# Side-chain recognition between a minibinder and a DUF4440 protein

The target was a DUF4440 domain-containing protein from *Actinoalloteichus hymeniacidonis*, and the binder was a 91-residue miniprotein.

Target sequence: MNALFDDDPIFVNIVGNLVLDRETLLRAQAFVFDGPLREVYVRYDVESLIFLHTDIAVVHARQRPAAADGALLPVDTENRESIVVFVAVRTSAGWRIRVGQNTVVG

Starting binder: NKYSVHFSPPFSFTPVSKGPNKEEIEKQYKKAEKEVDKEAEKIIKEVKEDEDLSEEEKEELIALVRQRKEDAKDILLILAKLLEKGFHFFL

The site spanned an edge strand of the target, around Tyr44 and Val46, and a largely hydrophobic surface including Leu49, Phe51, Phe86 and Trp95. The binder laid two short strands along that edge and set its second helix and C-terminal tail against the surface.

All structures were computed, as was every verdict on whether binding rose, fell or held steady; nothing was measured. Each mutant was compared with its parent, the best design up to that point.

## 1. Binder positions 11, 12, 72 and 76

The first mutant changed phenylalanine 11 to lysine, serine 12 to glycine, alanine 72 to lysine and leucine 76 to tyrosine. It ranked worse. Position 11 lost its backbone pairing and packing with target Val46, and position 12 its hydrogen bonds to target Arg43 and Asp45. Tyr76 kept the leucine's partners, but Lys72 brought a charge against target Leu49. Loosened strand pairing and poorly matched charge were both plausible costs.

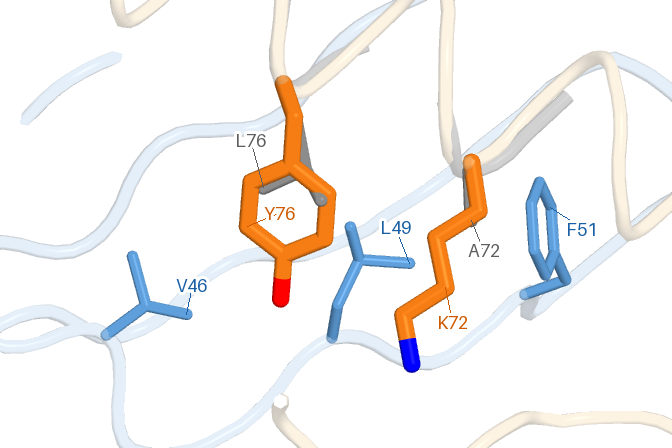
Leucine 76 to tyrosine and alanine 72 to lysine beside target Val46, Leu49 and Phe51, with old side chains gray, new ones orange and target residues blue. Each close-up shows one of several predicted models, with close polar atoms joined by dashes; a bond that most other predictions lack is treated as absent in the text.

## 2. Binder positions 85 and 91

Changing lysine 85 to asparagine and leucine 91 to phenylalanine left predicted affinity about the same. Asn85 still touched target Met1, while position 91 traded target Leu37 for Val32. One hydrophobic contact apparently substituted for another, and the parent was kept.

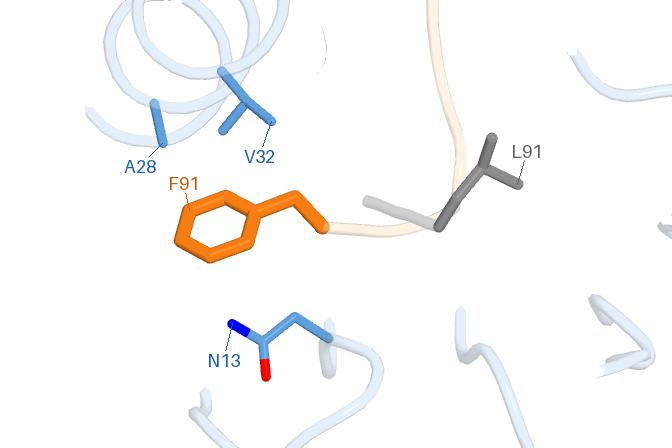
Leucine 91 to phenylalanine near target Asn13, Ala28 and Val32, with the old binder laid onto the new pose.

## 3. Binder positions 5, 15, 16 and 79

With valine 5 to isoleucine, proline 15 to valine, valine 16 to asparagine and leucine 79 to phenylalanine, predicted affinity increased. Helix residue Leu79 had packed only against target Phe86; the larger ring also reached Tyr44, Val46 and Ala61. Val15, which has the backbone NH that proline lacks, hydrogen-bonded to the backbone of target Val42. Ile5 remained marginal, and Asn16 still lay against target Tyr41.

Fuller packing and longer strand pairing could each have helped. All four mutations were carried forward in the new parent.

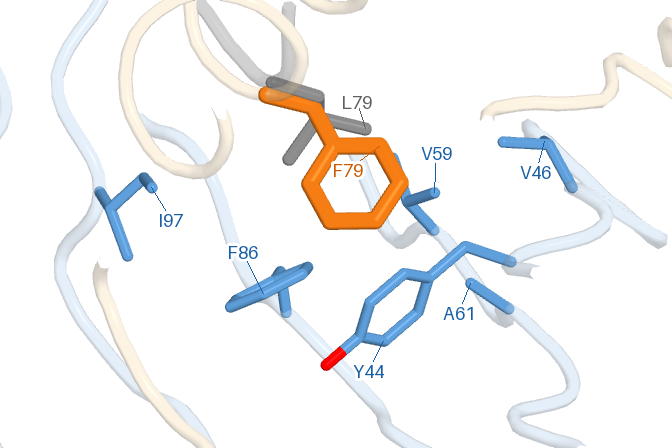
Leucine 79 to phenylalanine among target Tyr44, Val46, Ala61 and Phe86.

## 4. Binder positions 7, 15, 72 and 81

The combination of phenylalanine 7 to methionine, valine 15 to isoleucine, alanine 72 to valine and lysine 81 to phenylalanine was computed to be unfavorable. Met7 lost backbone pairing with target Leu49 and packing on Phe51. Ile15 and Phe81 retained their predecessors' contacts. Val72 reached target Phe51, but neighboring Ile75 left target Ala88, suggesting that added bulk had shifted the helix.

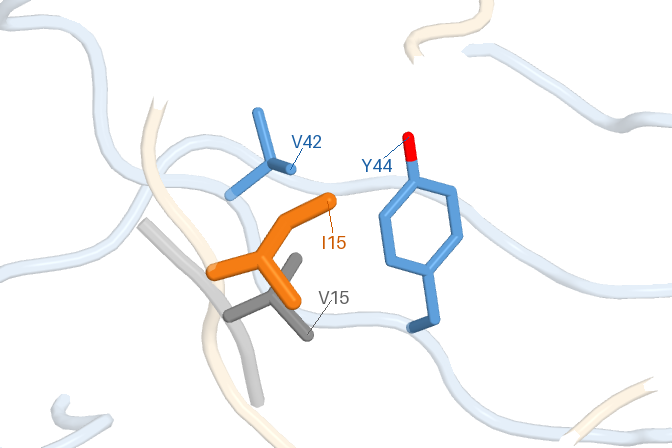
Valine 15 to isoleucine beside target Val42 and Tyr44.

## 5. Binder positions 75, 79, 88 and 91

This mutant carried isoleucine 75 to phenylalanine, phenylalanine 79 to tyrosine, histidine 88 to threonine and leucine 91 to tyrosine. Predicted affinity decreased sharply. Phe75 reached additional target residues, Ala57 and Val59, but Tyr79 lost target Tyr44, Val46 and Ala61. In the tail, Thr88 and Tyr91 found new packing partners while losing backbone hydrogen bonds to target Gln29 and Asn13, respectively. Enlarging two residues on one helix face may have overfilled the interface.

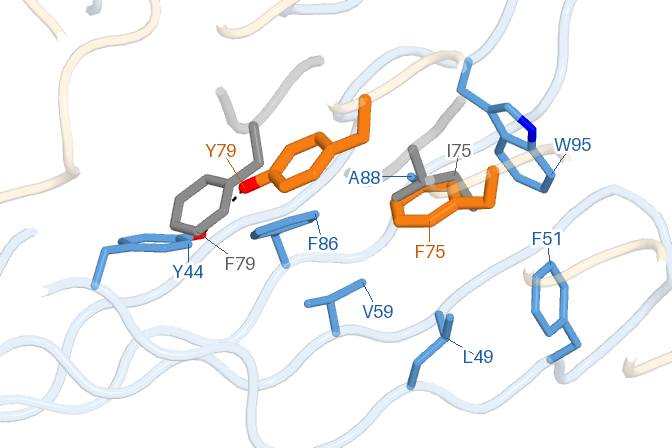
Isoleucine 75 to phenylalanine and phenylalanine 79 to tyrosine, with target Tyr44, Leu49, Phe51, Phe86 and Trp95.

## 6. Binder positions 11, 79, 83 and 91

Phenylalanine 11 to glutamate, phenylalanine 79 to tyrosine, leucine 83 to threonine and leucine 91 to threonine together ranked worse. Like the earlier lysine, Glu11 let go of target Val46, and Thr83 lost target Tyr44. Tyr79 kept its partners but brought a hydroxyl into mostly nonpolar surroundings. Thr91 retained the backbone bond to target Asn13. Reduced hydrophobic cover of the target's edge strand offered a likely explanation.

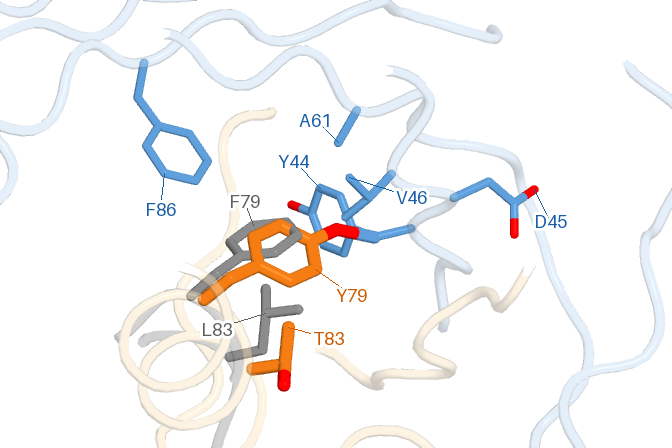
Phenylalanine 79 to tyrosine and leucine 83 to threonine near target Tyr44, Val46 and Phe86.

## 7. Binder positions 68 and 82

Arginine 68 to glutamate with leucine 82 to isoleucine was computed to be roughly neutral. Position 68 packed against target Phe51 with either charge. Ile82 lost target Phe86 but held Leu4 and Phe5, which seemed to be enough. The parent stayed.

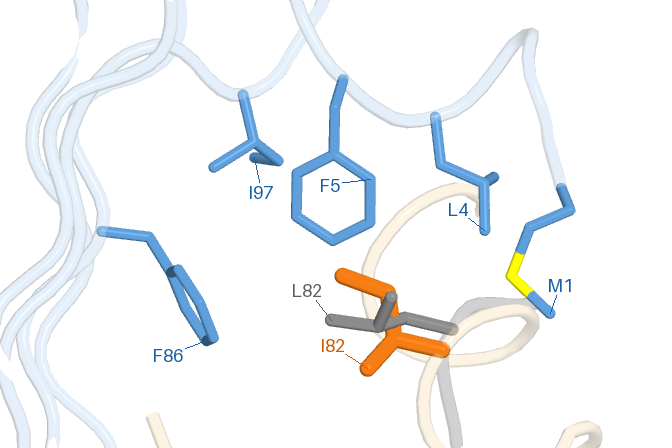
Leucine 82 to isoleucine beside target Leu4, Phe5 and Phe86.

## 8. Binder positions 13, 67, 82 and 90

Predicted affinity was essentially unchanged by phenylalanine 13 to methionine, glutamine 67 to alanine, leucine 82 to valine and phenylalanine 90 to methionine. Met13 preserved backbone pairing with target Tyr44, an interaction that needs no aromatic ring. Val82 behaved like the isoleucine, and positions 67 and 90 had only grazed the target. These mutations were not retained.

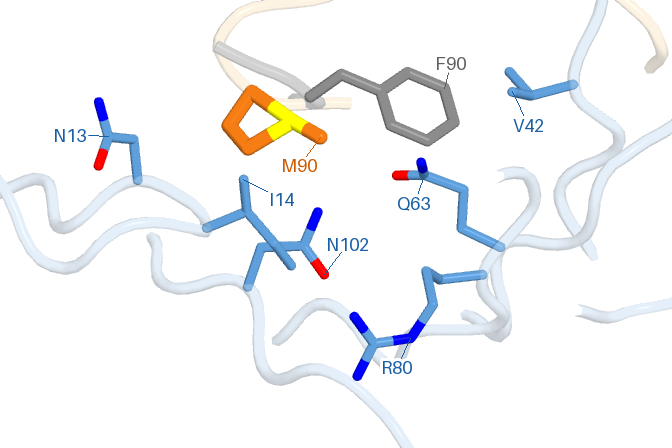
Phenylalanine 90 to methionine near target Ile14, Gln63 and Asn102.

## 9. Binder positions 72 and 87

A mutant pairing alanine 72 to methionine with phenylalanine 87 to methionine ranked worse. The binder's Phe87 had nestled among target Met1, Phe5, Phe11, Leu25 and Gln29, whereas the flexible methionine merely brushed Leu26 and Gln29. Met72 reached target Phe51 as binder Phe7 lost it. The vacated aromatic site was a likely cost, although crowding at position 72 could have contributed.

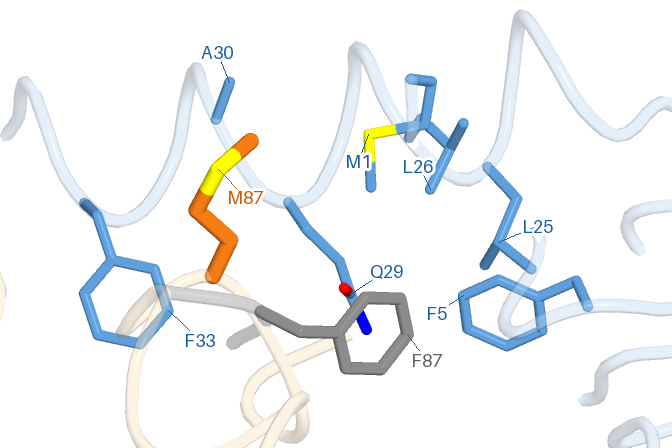
Phenylalanine 87 to methionine near target Met1, Phe5, Leu25 and Gln29.

## 10. Binder positions 12 and 68

Serine 12 to leucine and arginine 68 to glutamate ranked level with the parent, which was kept. Position 12 exchanged a hydrogen bond to target Asp45 for packing on Arg43, and Glu68 again rested on target Phe51. Binder Val15 lost its backbone bond to target Val42, perhaps offset by new packing from the tail.

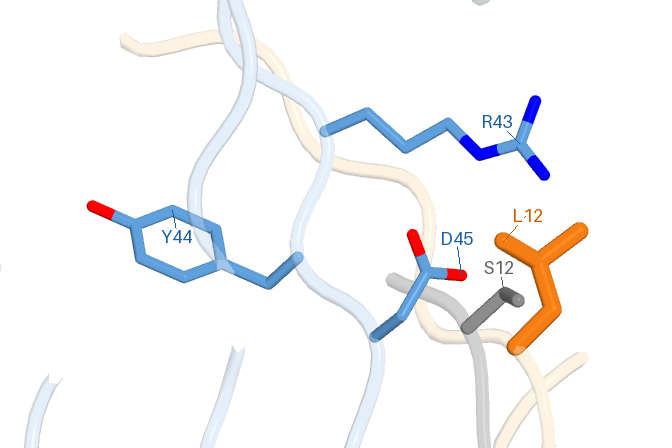
Serine 12 to leucine beside target Arg43, Tyr44 and Asp45.

## 11. Binder positions 17 and 72

Predicted affinity decreased with serine 17 to glycine and alanine 72 to glutamate. Ser17 had hydrogen-bonded to the backbone of target Arg38 and Val40; the more flexible glycine held neither bond. Glu72 placed a carboxylate against target Leu49 and Phe51, and binder Phe7 lost its pairing with Leu49. Either a slacker loop or the cost of burying charge could have been responsible.

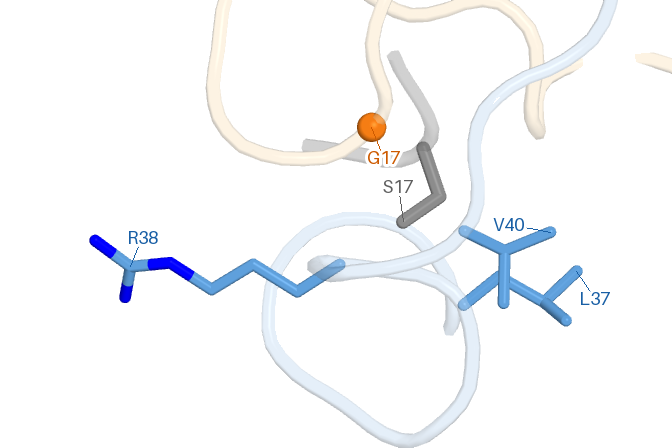
Serine 17 to glycine near target Leu37, Arg38 and Val40.

## 12. Binder positions 7, 11, 75 and 82

Together, phenylalanine 7 to glutamate, phenylalanine 11 to isoleucine, isoleucine 75 to aspartate and leucine 82 to phenylalanine ranked far worse. The complex could not be modeled reliably, so its contacts were unknown. In the parent, Phe7 and Ile75 both covered target Leu49 and Phe51, and Ile75 also met Ala88 and Trp95. Two carboxylates would suit that hydrophobic patch poorly, though no single mutation could be blamed.

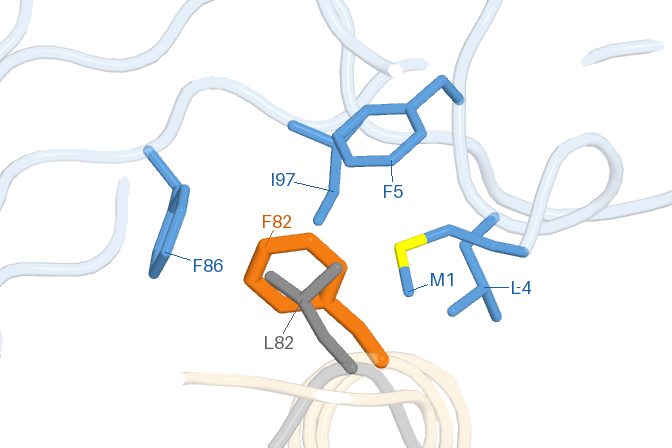
Leucine 82 to phenylalanine near target Leu4, Phe5 and Ile97, with the mutant laid onto the parent's pose.

## 13. Binder positions 7 and 68

Phenylalanine 7 to tryptophan plus arginine 68 to leucine made little difference to predicted affinity, and the parent stood. Trp7 gave up packing on target Leu49 and Phe51 but kept the backbone bond to Leu49, while Leu68 still touched Phe51. At position 7, strand pairing may have mattered more than ring contacts.

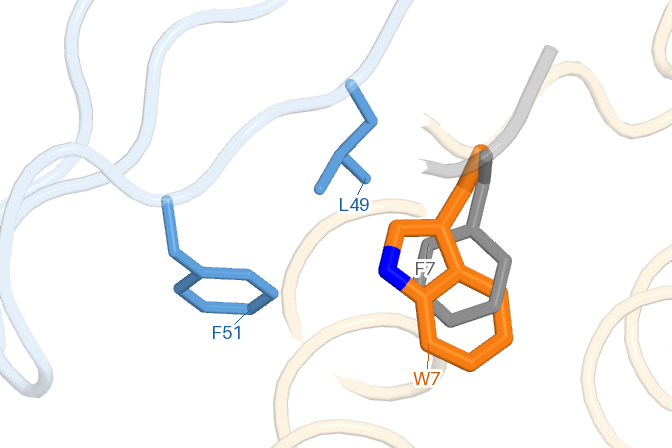
Phenylalanine 7 to tryptophan beside target Leu49 and Phe51.

## 14. Binder positions 68, 79, 83 and 87

The set of arginine 68 to lysine, phenylalanine 79 to tyrosine, leucine 83 to valine and phenylalanine 87 to isoleucine was computed to be unfavorable. Lys68 gained a hydrogen bond to the backbone of target Thr54 but approached the like-charged Arg90. Tyr79 and Val83 kept their partners. Ile87 only skimmed target Gln29, reinforcing the inference that this site favored an aromatic ring.

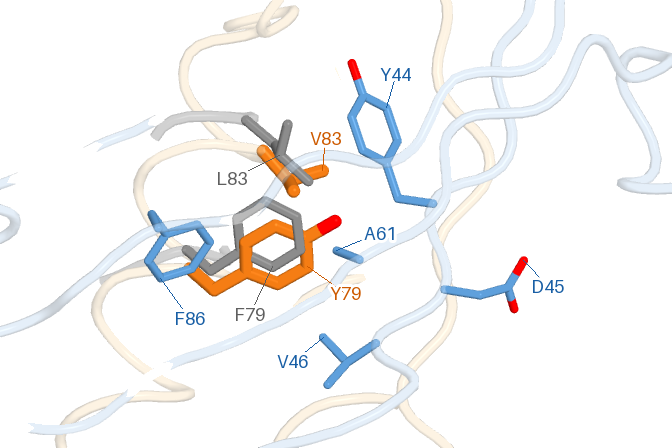
Phenylalanine 79 to tyrosine and leucine 83 to valine near target Tyr44, Val46 and Ala61.

## 15. Binder positions 72 and 76

Alanine 72 to valine combined with leucine 76 to valine ranked worse. The shorter Val76 lost target Val46 and scarcely reached Leu49. Val72 added contact with target Phe51, but binder Phe7 no longer packed on Leu49 or Phe51. Moving bulk along the helix apparently spoiled the fit, and β-branched valine is also a poorer helix former than either residue it replaced.

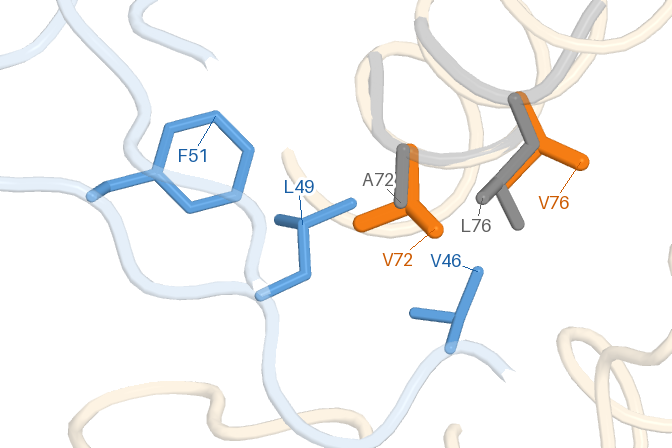
Alanine 72 to valine and leucine 76 to valine against target Val46, Leu49 and Phe51.

## 16. Binder positions 5, 71, 79 and 90

After isoleucine 5 to methionine, aspartate 71 to glutamine, phenylalanine 79 to tyrosine and phenylalanine 90 to asparagine, predicted affinity decreased. Neutral Gln71 kept the aspartate's packing but lost its salt bridge to target Arg90 and hydrogen bond to Trp95. Tyr79 lost target Phe86. These losses presumably outweighed new tail contacts, including Asn90 on target Leu37; Met5 stayed peripheral.

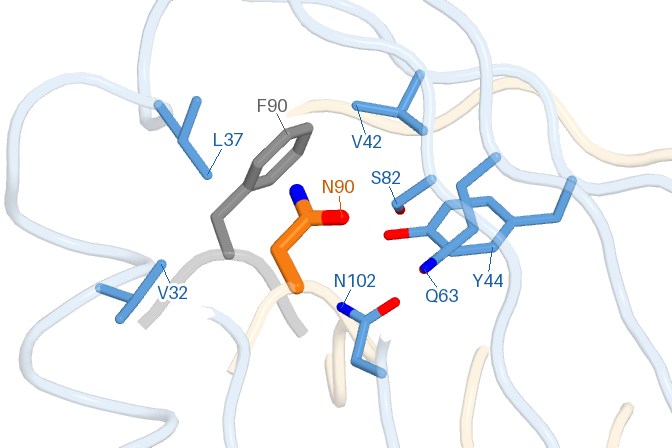
Phenylalanine 90 to asparagine near target Leu37, Gln63 and Asn102.

## 17. Binder positions 17 and 88

Serine 17 to isoleucine with histidine 88 to asparagine was computed to be favorable. Ile17 gave up the serine's hydrogen bond to target Arg38, but kept backbone pairing with Val40 and packed against Val40 and Val42. Asn88 lost target Val32 while preserving the backbone bond to Gln29. A branched hydrophobic side chain plausibly suited the two valines, although its effect was not isolated. This mutant became the parent.

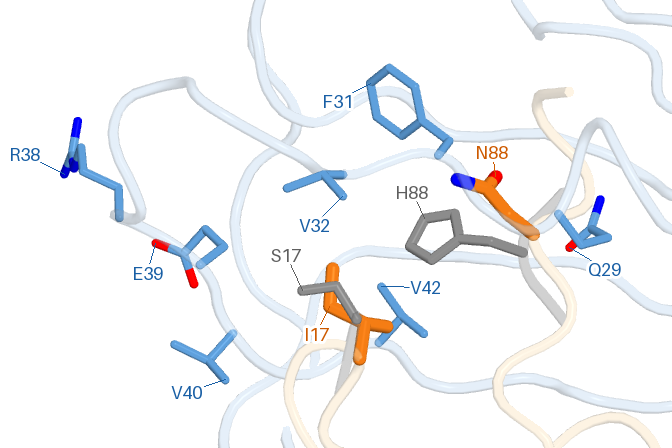
Serine 17 to isoleucine and histidine 88 to asparagine, with target Gln29, Val32, Val40 and Val42.

## 18. Binder positions 4, 18, 82 and 91

A mutant bearing serine 4 to glycine, lysine 18 to arginine, leucine 82 to serine and leucine 91 to phenylalanine ranked worse. Small, polar Ser82 lost the leucine's packing on target Leu4, Phe5 and Ile97. Arg18 left target Leu37 and Val40, and adjacent Ile17 also lost Val40. Position 4 had made little contact. Phe91 moved from target Gln29 to Val32 and Leu37, evidently without making up for the losses.

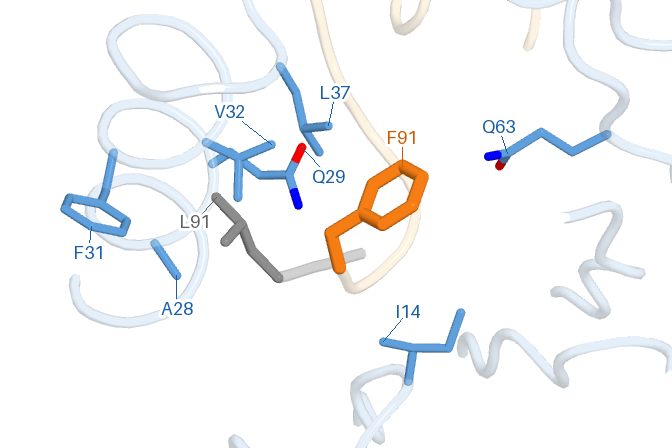
Leucine 91 to phenylalanine near target Gln29, Val32 and Leu37.

## The resulting design

The best design was mutant 17, which also carried the mutations of mutant 3. It ranked better than the starting binder, and its interface was predicted with confidence.

Final binder: NKYSIHFSPPFSFTVNIKGPNKEEIEKQYKKAEKEVDKEAEKIIKEVKEDEDLSEEEKEELIALVRQRKEDAKDILLIFAKLLEKGFNFFL

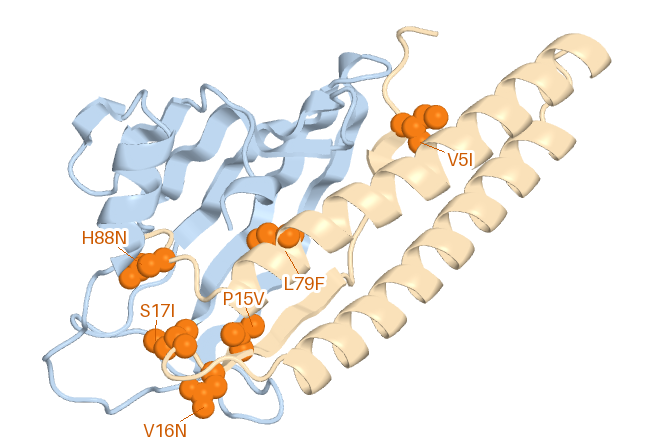
The final complex, with the target pale blue, the binder pale orange and side chains that differ from the start as orange spheres.

## What the target favored

Because mutations always came in groups, these preferences remain inferences. The predictions favored backbone pairing from binder positions 7, 11, 13, 15 and 17 to target Leu49, Val46, Tyr44, Val42 and Val40, respectively. The best design had phenylalanine at the first three, valine at 15 and isoleucine at 17. Charge at 7 or 11 and glycine at 17 appeared only in mutants that ranked worse.

On the binder's helix, the predictions favored closely fitted hydrophobic residues: Ile75 over target Leu49, Phe51 and Trp95, Phe79 between target Tyr44 and Phe86, leucines at 76 and 83, and leucine, isoleucine or valine at 82. Binder Asp71 supplied a charged partner for target Arg90, and Phe87 anchored the tail beside target Phe5. Binder positions 12, 68 and 90 were more permissive.

The substitutions to avoid, by the same predictions, were anything larger than alanine at 72, aspartate or phenylalanine at 75, tyrosine at 79, serine at 82 and loss of the ring at 87.